The target is an RNA polymerase sigma factor from Bacillota, or possibly one domain of it.

Target sequence: MLLKPQTPEMLLEEKQFQEQVYAVVMKLPEKQAKRIYARYYLGMTVNEIAEVEGVDPSRVRDSIRRGLKQLVKYF

Starting nanobody, numbered sequentially along the chain: QVQLVESGGGLVQAGGSLRLSCAASGITFSSNIVAWYRQDPGKQRALVARILDSGSTFYDDSVKGRFTISRDNAKNTVHLQMNSLKPEDTAVYYCNAFNYLGMIHYWGQGTQVTVSS

Co-folded model of the target and the binder:
């Protein structure tokens, strides 16, 4: 990231947008929501998520892809 | 009641070392993802390091090679060994336990680390 927010207005707008995205993510089916939260809010890799859930990484990857596709419909 | 208590913070000169500890009661770290976050004044908490229940670890690029997270399941504690400290590492450090199944975070109250130049 070459540029960071520097003004109070920019910081507030970024926070409000992230809260809106979070609320939409939590409306997804439970597994998709958990996996997207772990991947993008916690910064876990697909392999880490798969390890915690005890499932194949391809299942996690496909689930995240489907969830992100649904999120596009809200923006 | 769940309680996470951080310790080991303090004032240290640049290039020095500190070892942070986090002790848990009411939960077991072995069944949680445990992480250290840090927060500069006026900023959001940022991930520093994470350890999975399997022992797999992750480090933010800014601390990789200098910090080491470890867990002692017998003592129900997690540690952050911080070496080669820089003034940029000055922050309040928080212990976090995340229960993946329940999507529940538990937070400590934080411990101040101050690195003087």
């Amino acid at each position: 990231m070459l540029l960071k927010p520097q003004t109070p207005e920019m910081l507030l707008e970024e926070k409000q947008f992230q809260e809106q995205v979070y609320a939409v993510v939590m409306k997804l089916p439970e597994k998709q929501a958990k996996r997207i939260y772990a991947r993008y809010y916690l910064g876990m890799t697909v392999n880490e998520i798969a390890e915690v859930e005890g499932v194949d990484p391809s299942r996690v990857r496909d689930s995240i892809r489907r969830g992100l596709k649904q999120l596009v419909k809200y923006f | 009641q769940v309680q996470l208590v951080e310790s080991g913070g303090g004032l240290v000169q640049a290039g020095g070392s500190l070892r942070l500890s986090c002790a848990a009661s009411g939960i077991t770290f072995s069944s949680n993802i445990v992480a250290w976050y840090r927060q500069d004044p006026g900023k959001q908490r940022a991930l520093v390091a994470r350890i999975l229940d399997s022992g797999s670890t992750f480090y933010d690029d800014s601390v990789k090679g200098r910090f080491t997270i470890s867990r002692d399941n017998a003592k129900n504690t997690v540690h952050l060994q911080m070496n080669s400290l820089k003034p940029e590492d000055t922050a309040v450090y928080y212990c976090n336990a995340f229960n993946y199944l329940g999507m529940i975070h538990y937070w400590g109250q934080g411990t101040q680390v101050t690195v003087s130049s």

All structures and binding outcomes described here are computed predictions, not measurements.

## Round 1: Ser56Asn and Tyr100Arg

In the starting binder, Ser56 in CDR2 hydrogen-bonds to target Glu51, while Tyr100 in CDR3 lies against target Val52 and Glu53 and hydrogen-bonds to the latter. Swapping both, as Ser56Asn and Tyr100Arg, gives a large predicted regression. No reliable binding pose emerges, so neither swap can be singled out. The starting design remains the parent, the best design so far.

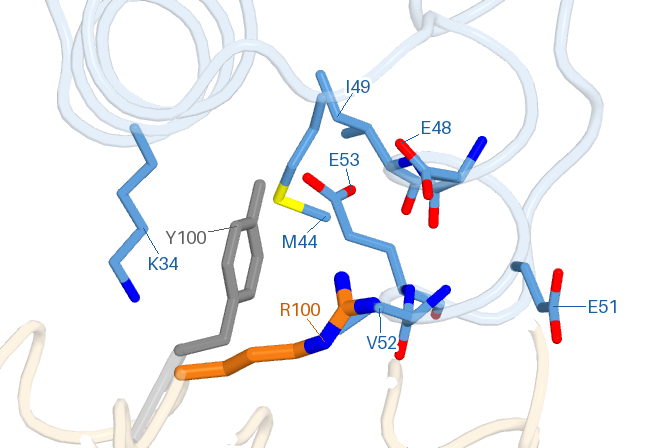
Tyr100Arg is overlaid on the parent's pose near target Val52 and Glu53, with the old side chain gray, the new one orange and target residues blue. These views use one predicted model apiece and draw its polar contacts as dashes; the discussion ignores those that don't recur across predictions.

## Round 2: Ile33Phe

Ile33Phe enlarges a CDR1 side chain that rests against target Met44 and Val52. The swap is predicted to hurt binding severely. The variant cannot be placed with confidence, perhaps because this hydrophobic patch accommodates a branched aliphatic group more readily than a rigid ring.

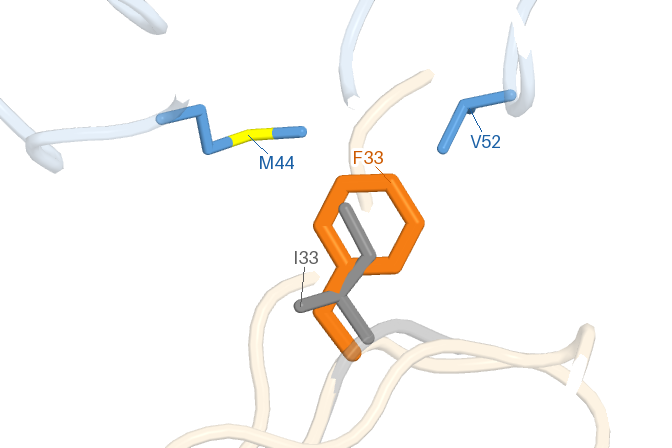
Ile33Phe is shown with target Met44 and Val52.

## Round 3: Tyr100Val and His105Met

Tyr100Val removes the ring that meets target Val52 and Glu53, and His105Met replaces a hydrogen-bond partner of target Tyr37. In the model, this variant probably binds far worse. Its pose is unresolved. Neither new side chain is suited to the original hydrogen bonds, although their separate costs are unknown.

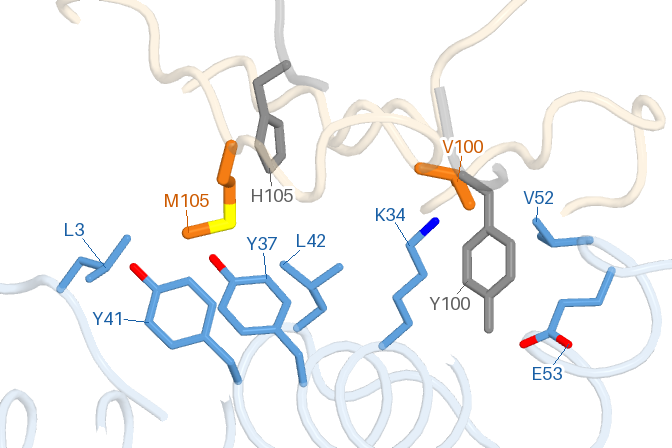
Tyr100Val and His105Met appear with target residues including Tyr37, Val52 and Glu53.

## Round 4: Tyr100Lys

Tyr100Lys changes only the tyrosine that contacts target Val52 and Glu53. This binder is expected to bind much more weakly than the parent, and it adopts no dependable pose. A positive charge might seem a good match for target Glu53, but it apparently cannot replace a broad ring bearing a hydroxyl.

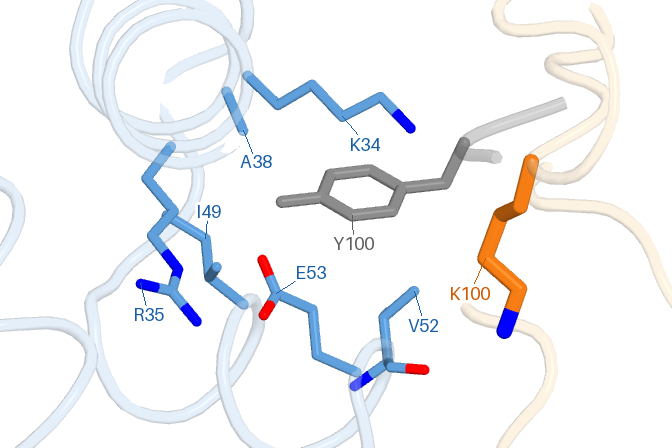
Tyr100Lys is overlaid on the parent's pose near target Lys34, Val52 and Glu53.

## Round 5: Leu101Gln

Leu101Gln alters a CDR3 residue whose backbone hydrogen-bonds to target Lys34. The swap is predicted to enhance affinity and is carried forward. Gln101 makes the same backbone bond, so the contacts do not explain the gain. A polar side chain may simply suit a position where leucine has no steady packing partner on the target.

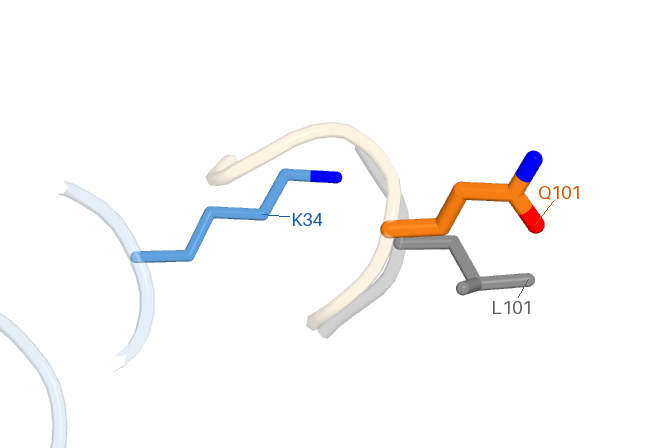
Leu101Gln is shown beside target Lys34.

## Round 6: Phe29Leu and Phe58Ser

Phe29Leu changes a CDR1 residue with no persistent target contact, and Phe58Ser replaces a CDR2 ring that only grazes target Glu48. The pair is a computed improvement, and both swaps enter the parent. Ser58 now hydrogen-bonds to target Glu48, while binder Arg50 loses its bond to the backbone of target Gly43. A hydroxyl plausibly suits the carboxylate better than a phenyl ring does, but Leu29 may also contribute.

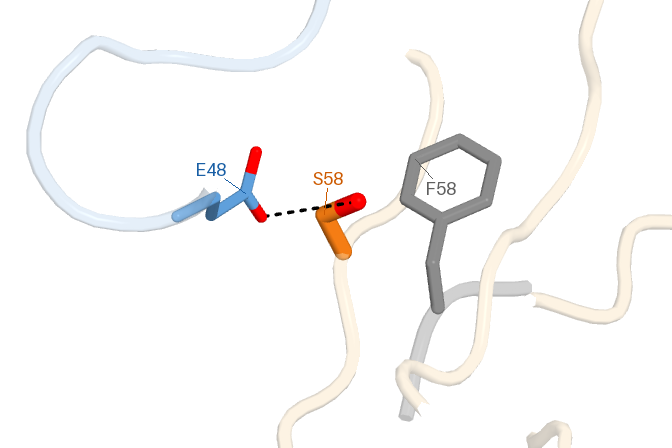
Phe58Ser is shown beside target Glu48.

## Round 7: Gly102Arg

Gly102Arg adds a long, charged side chain at a CDR3 position that makes no lasting contact with the target. As modelled, it neither helps nor hurts binding appreciably, and the parent stands. Arg102 also finds no steady partner, which probably accounts for the tolerance.

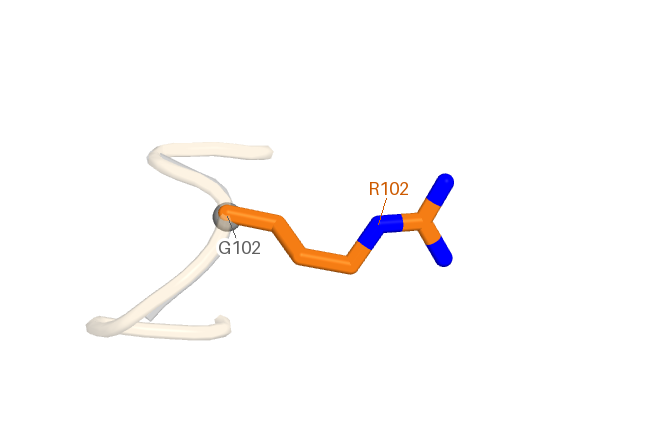
Gly102Arg is shown with no target residue near enough to draw.

## Round 8: Ser56His and Tyr100Leu

Ser56His and Tyr100Leu replace the binder's hydrogen-bond partners for target Glu51 and Glu53, respectively. The prediction is that this variant binds far worse. Both bonds disappear: His56 only brushes target Glu51, and Leu100 lies against target Lys34 and Val52. Binder Met103 gains contact with target Met26, while binder Arg50 leaves target Met44. Hydrophobic contact alone seems insufficient at position 100, though His56 may share the cost.

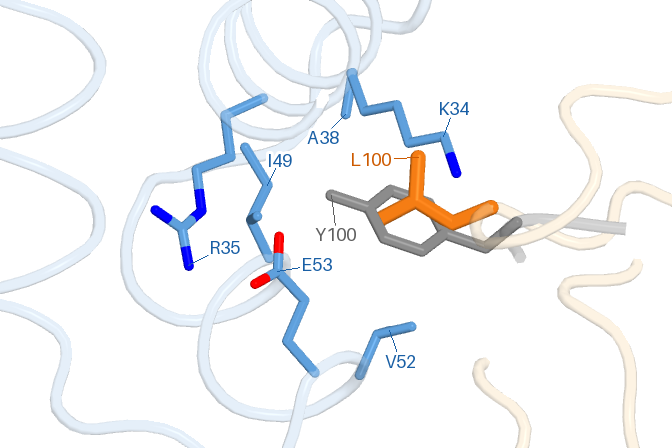
Tyr100Leu appears with target residues including Lys34, Val52 and Glu53.

## Round 9: Phe98Leu and Gln101Asp

Phe98Leu removes a CDR3 ring seated against target Tyr37 and Leu42, and Gln101Asp changes the residue whose backbone bonds to target Lys34. This binder is expected to bind more weakly than the parent. Asp101 keeps the backbone bond, but Leu98 loses target Tyr37 and scarcely reaches Leu42. Reduced packing is a likely cause, although the added charge is not tested separately.

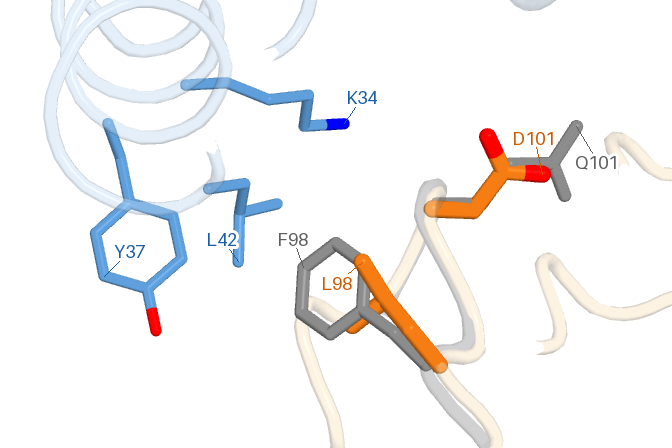
Phe98Leu and Gln101Asp are shown with target Lys34, Tyr37 and Leu42.

## Round 10: Ser56Arg and Ser58His

Ser56Arg and Ser58His enlarge two serines that hydrogen-bond to target Glu51 and Glu48, respectively. Together they are predicted to reduce affinity. Arg56 lies along both glutamates and forms a salt bridge with Glu51, whereas His58 makes only marginal contact with Glu48. The new ion pair may not repay the loss of two hydrogen bonds from compact side chains.

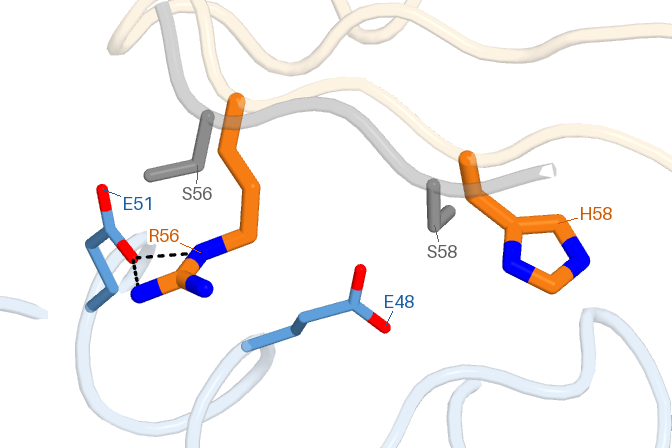
Ser56Arg and Ser58His are shown with target Glu48 and Glu51.

## Round 11: Arg50Lys and Ser54Gly

Arg50Lys replaces a CDR2 residue that hydrogen-bonds to the backbone of target Leu42 and leans on target Met44. Ser54Gly removes a side chain that touches and hydrogen-bonds to target Glu51. The computed result is a large regression. Lys50 retains the Met44 contact and forms a salt bridge with target Glu48, but the backbone bond is gone, and Gly54 hardly meets Glu51. Again, a salt bridge appears not to compensate for lost hydrogen bonds.

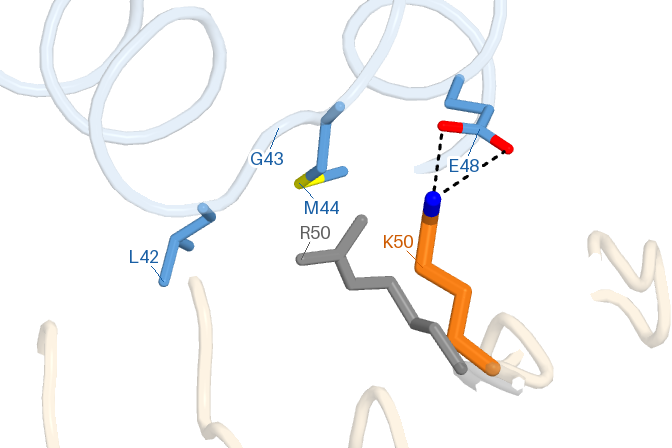
Arg50Lys is shown with target Leu42, Gly43, Met44 and Glu48.

## Round 12: Asp53Pro and Phe98Tyr

Asp53Pro changes a CDR2 residue that skims target Val52, and Phe98Tyr adds a hydroxyl to the ring against target Tyr37 and Leu42. The pair is predicted to help binding and is carried forward. Both positions keep their contacts, and binder Met103 now also reaches target Met26. Proline may stiffen the loop or usefully remove a negative charge near an acidic surface, while tyrosine preserves aromatic packing. Neither can be credited alone.

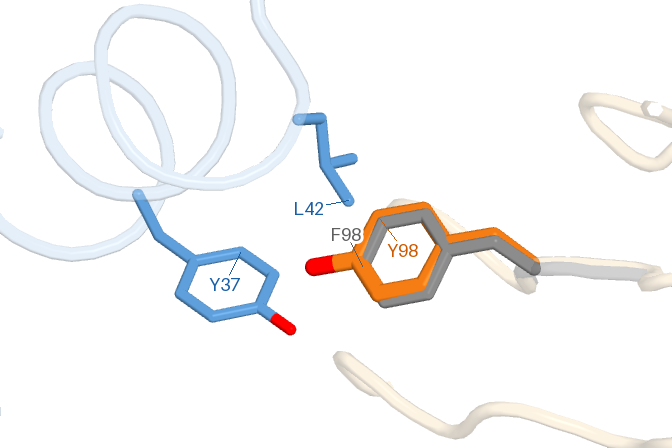
Phe98Tyr is shown with target Tyr37 and Leu42.

## Round 13: Arg50Leu and Tyr100His

Arg50Leu removes the arginine that engages target Leu42 and Met44. Tyr100His replaces the tyrosine that, in this parent, contacts target Lys34 as well as Val52 and Glu53. In the model, the variant probably binds far worse. No trustworthy pose is obtained. Leucine's side chain cannot hydrogen-bond to the target backbone and histidine has less reach than tyrosine, so either could be responsible.

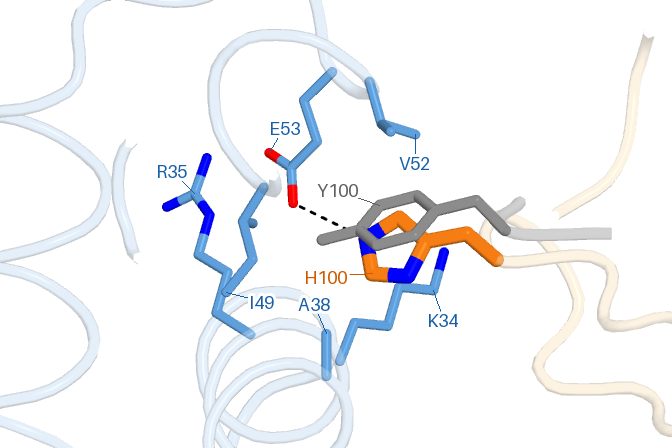
Tyr100His appears with target residues including Lys34, Val52 and Glu53.

## Round 14: Leu52Ile

Leu52Ile moves the branch point of a CDR2 side chain lying against target Glu48 and Val52. This binder is expected to bind about as strongly as the parent, which is retained. Ile52 keeps both contacts and adds target Glu51, while binder Ser54 ceases to pack there. The contact seems merely to be redistributed.

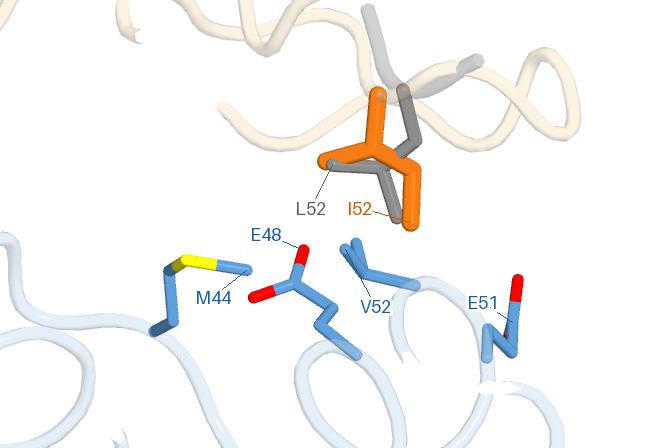
Leu52Ile is shown with target Met44, Glu48, Glu51 and Val52.

## Round 15: Tyr98Asp

Tyr98Asp puts a short acidic side chain in place of the ring against target Tyr37 and Leu42. It is predicted to reduce affinity sharply. Asp98 still touches both residues and even hydrogen-bonds to Tyr37. Elsewhere, binder Tyr100 gains target Ala38 and binder Ile33 loses target Val52. The likely penalty is that of shielding a charge from water on a largely nonpolar surface.

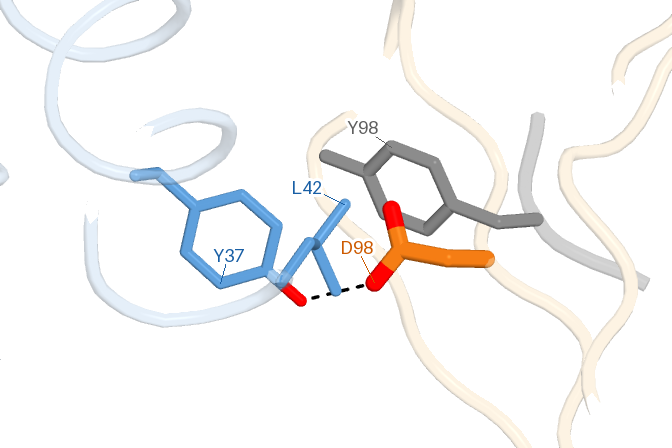
Tyr98Asp is shown with target Tyr37 and Leu42.

## Round 16: Ile33Leu and Leu52Trp

Ile33Leu reshapes the residue against target Met44 and Val52, and Leu52Trp enlarges the one against target Glu48 and Val52. The pair gives a large predicted regression. The binder shifts, bringing Leu33 to target Leu42 and Trp52 to target Gly43, Met44 and Glu48. Binder Arg50 packs against target Leu42 instead of Met44, and target Glu51 loses its packing with binder Ser54 and its bond to Ser56. The new shapes probably force CDR2 out of register.

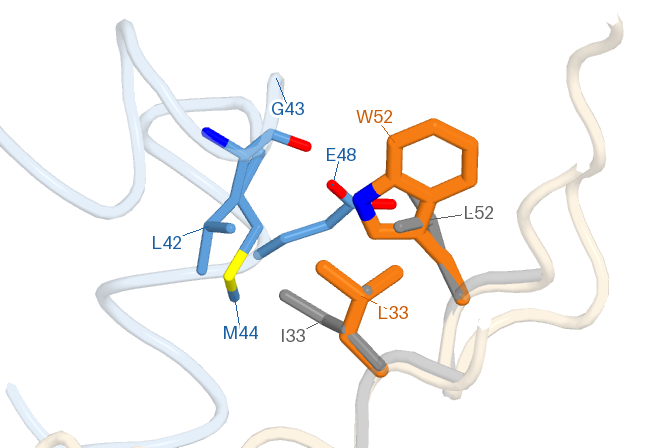
Leu52Trp and Ile33Leu are shown near target Leu42, Gly43, Met44 and Glu48, with the parent overlaid on the new pose.

## Round 17: Leu52Phe and Ser54Ala

Leu52Phe replaces the leucine against target Glu48 and Val52, and Ser54Ala removes a hydroxyl from a residue bonded to target Glu51. As modelled, the pair leaves binding about unchanged and is not adopted. Phe52 keeps leucine's contacts and adds target Met44, which binder Arg50 relinquishes. Ala54 touches Glu51 without a hydrogen bond. Either that bond is dispensable or the added packing offsets its loss.

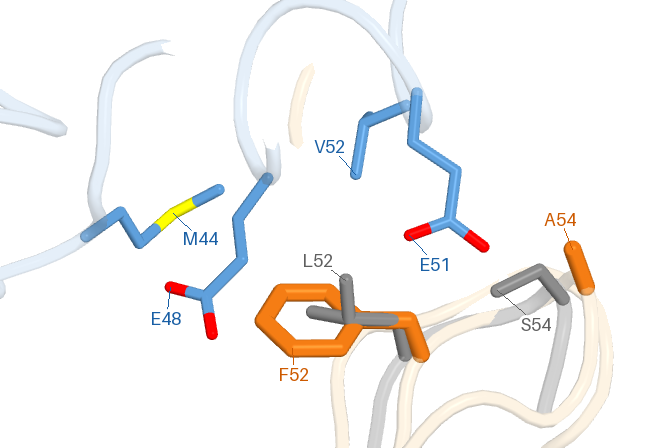
Leu52Phe and Ser54Ala are shown with target Met44, Glu48, Glu51 and Val52.

## The resulting design

The best design overall comes from round 12 and carries Phe29Leu, Asp53Pro, Phe58Ser, Phe98Tyr and Leu101Gln. It is predicted to bind far better than the starting nanobody, through a confidently modelled interface.

Final sequence: QVQLVESGGGLVQAGGSLRLSCAASGITLSSNIVAWYRQDPGKQRALVARILPSGSTSYDDSVKGRFTISRDNAKNTVHLQMNSLKPEDTAVYYCNAYNYQGMIHYWGQGTQVTVSS

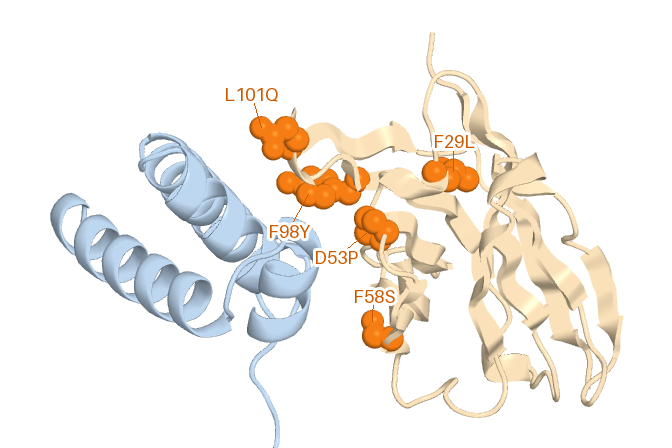
The whole final complex is shown with the target pale blue, the binder pale orange and side chains that differ from the start as orange spheres.

## What the predictions favor

In the binder's CDR3, the predictions favor two aromatic residues. Position 98 suits tyrosine or phenylalanine against target Tyr37 and Leu42. Position 100 suits tyrosine, which spans target Lys34, Val52 and Glu53 and hydrogen-bonds to the last; every variant lacking it fares far worse, although only lysine is tested alone. Binder Met103 and His105 add contacts around target Tyr37, glutamine is preferred to leucine at 101, and position 102 tolerates arginine.

Around target Met44 and Val52, the favored binder keeps Ile33 and a moderately sized hydrophobic residue at 52, whether leucine, isoleucine or, alongside Ala54, phenylalanine. It also keeps Arg50 to reach the backbone of target Leu42, and offers small hydrogen-bonding side chains at 56 and 58, and less strictly at 54, to target Glu51 and Glu48. These preferences rest largely on paired swaps, as does the case for Leu29 and Pro53.

The predictions argue against a phenyl ring at binder position 33, an acid at 98, the loss of Tyr100, and tryptophan at 52 combined with Leu33. They also discourage trading existing hydrogen bonds for salt bridges, since close fit appears to matter more to this surface than added charge pairing.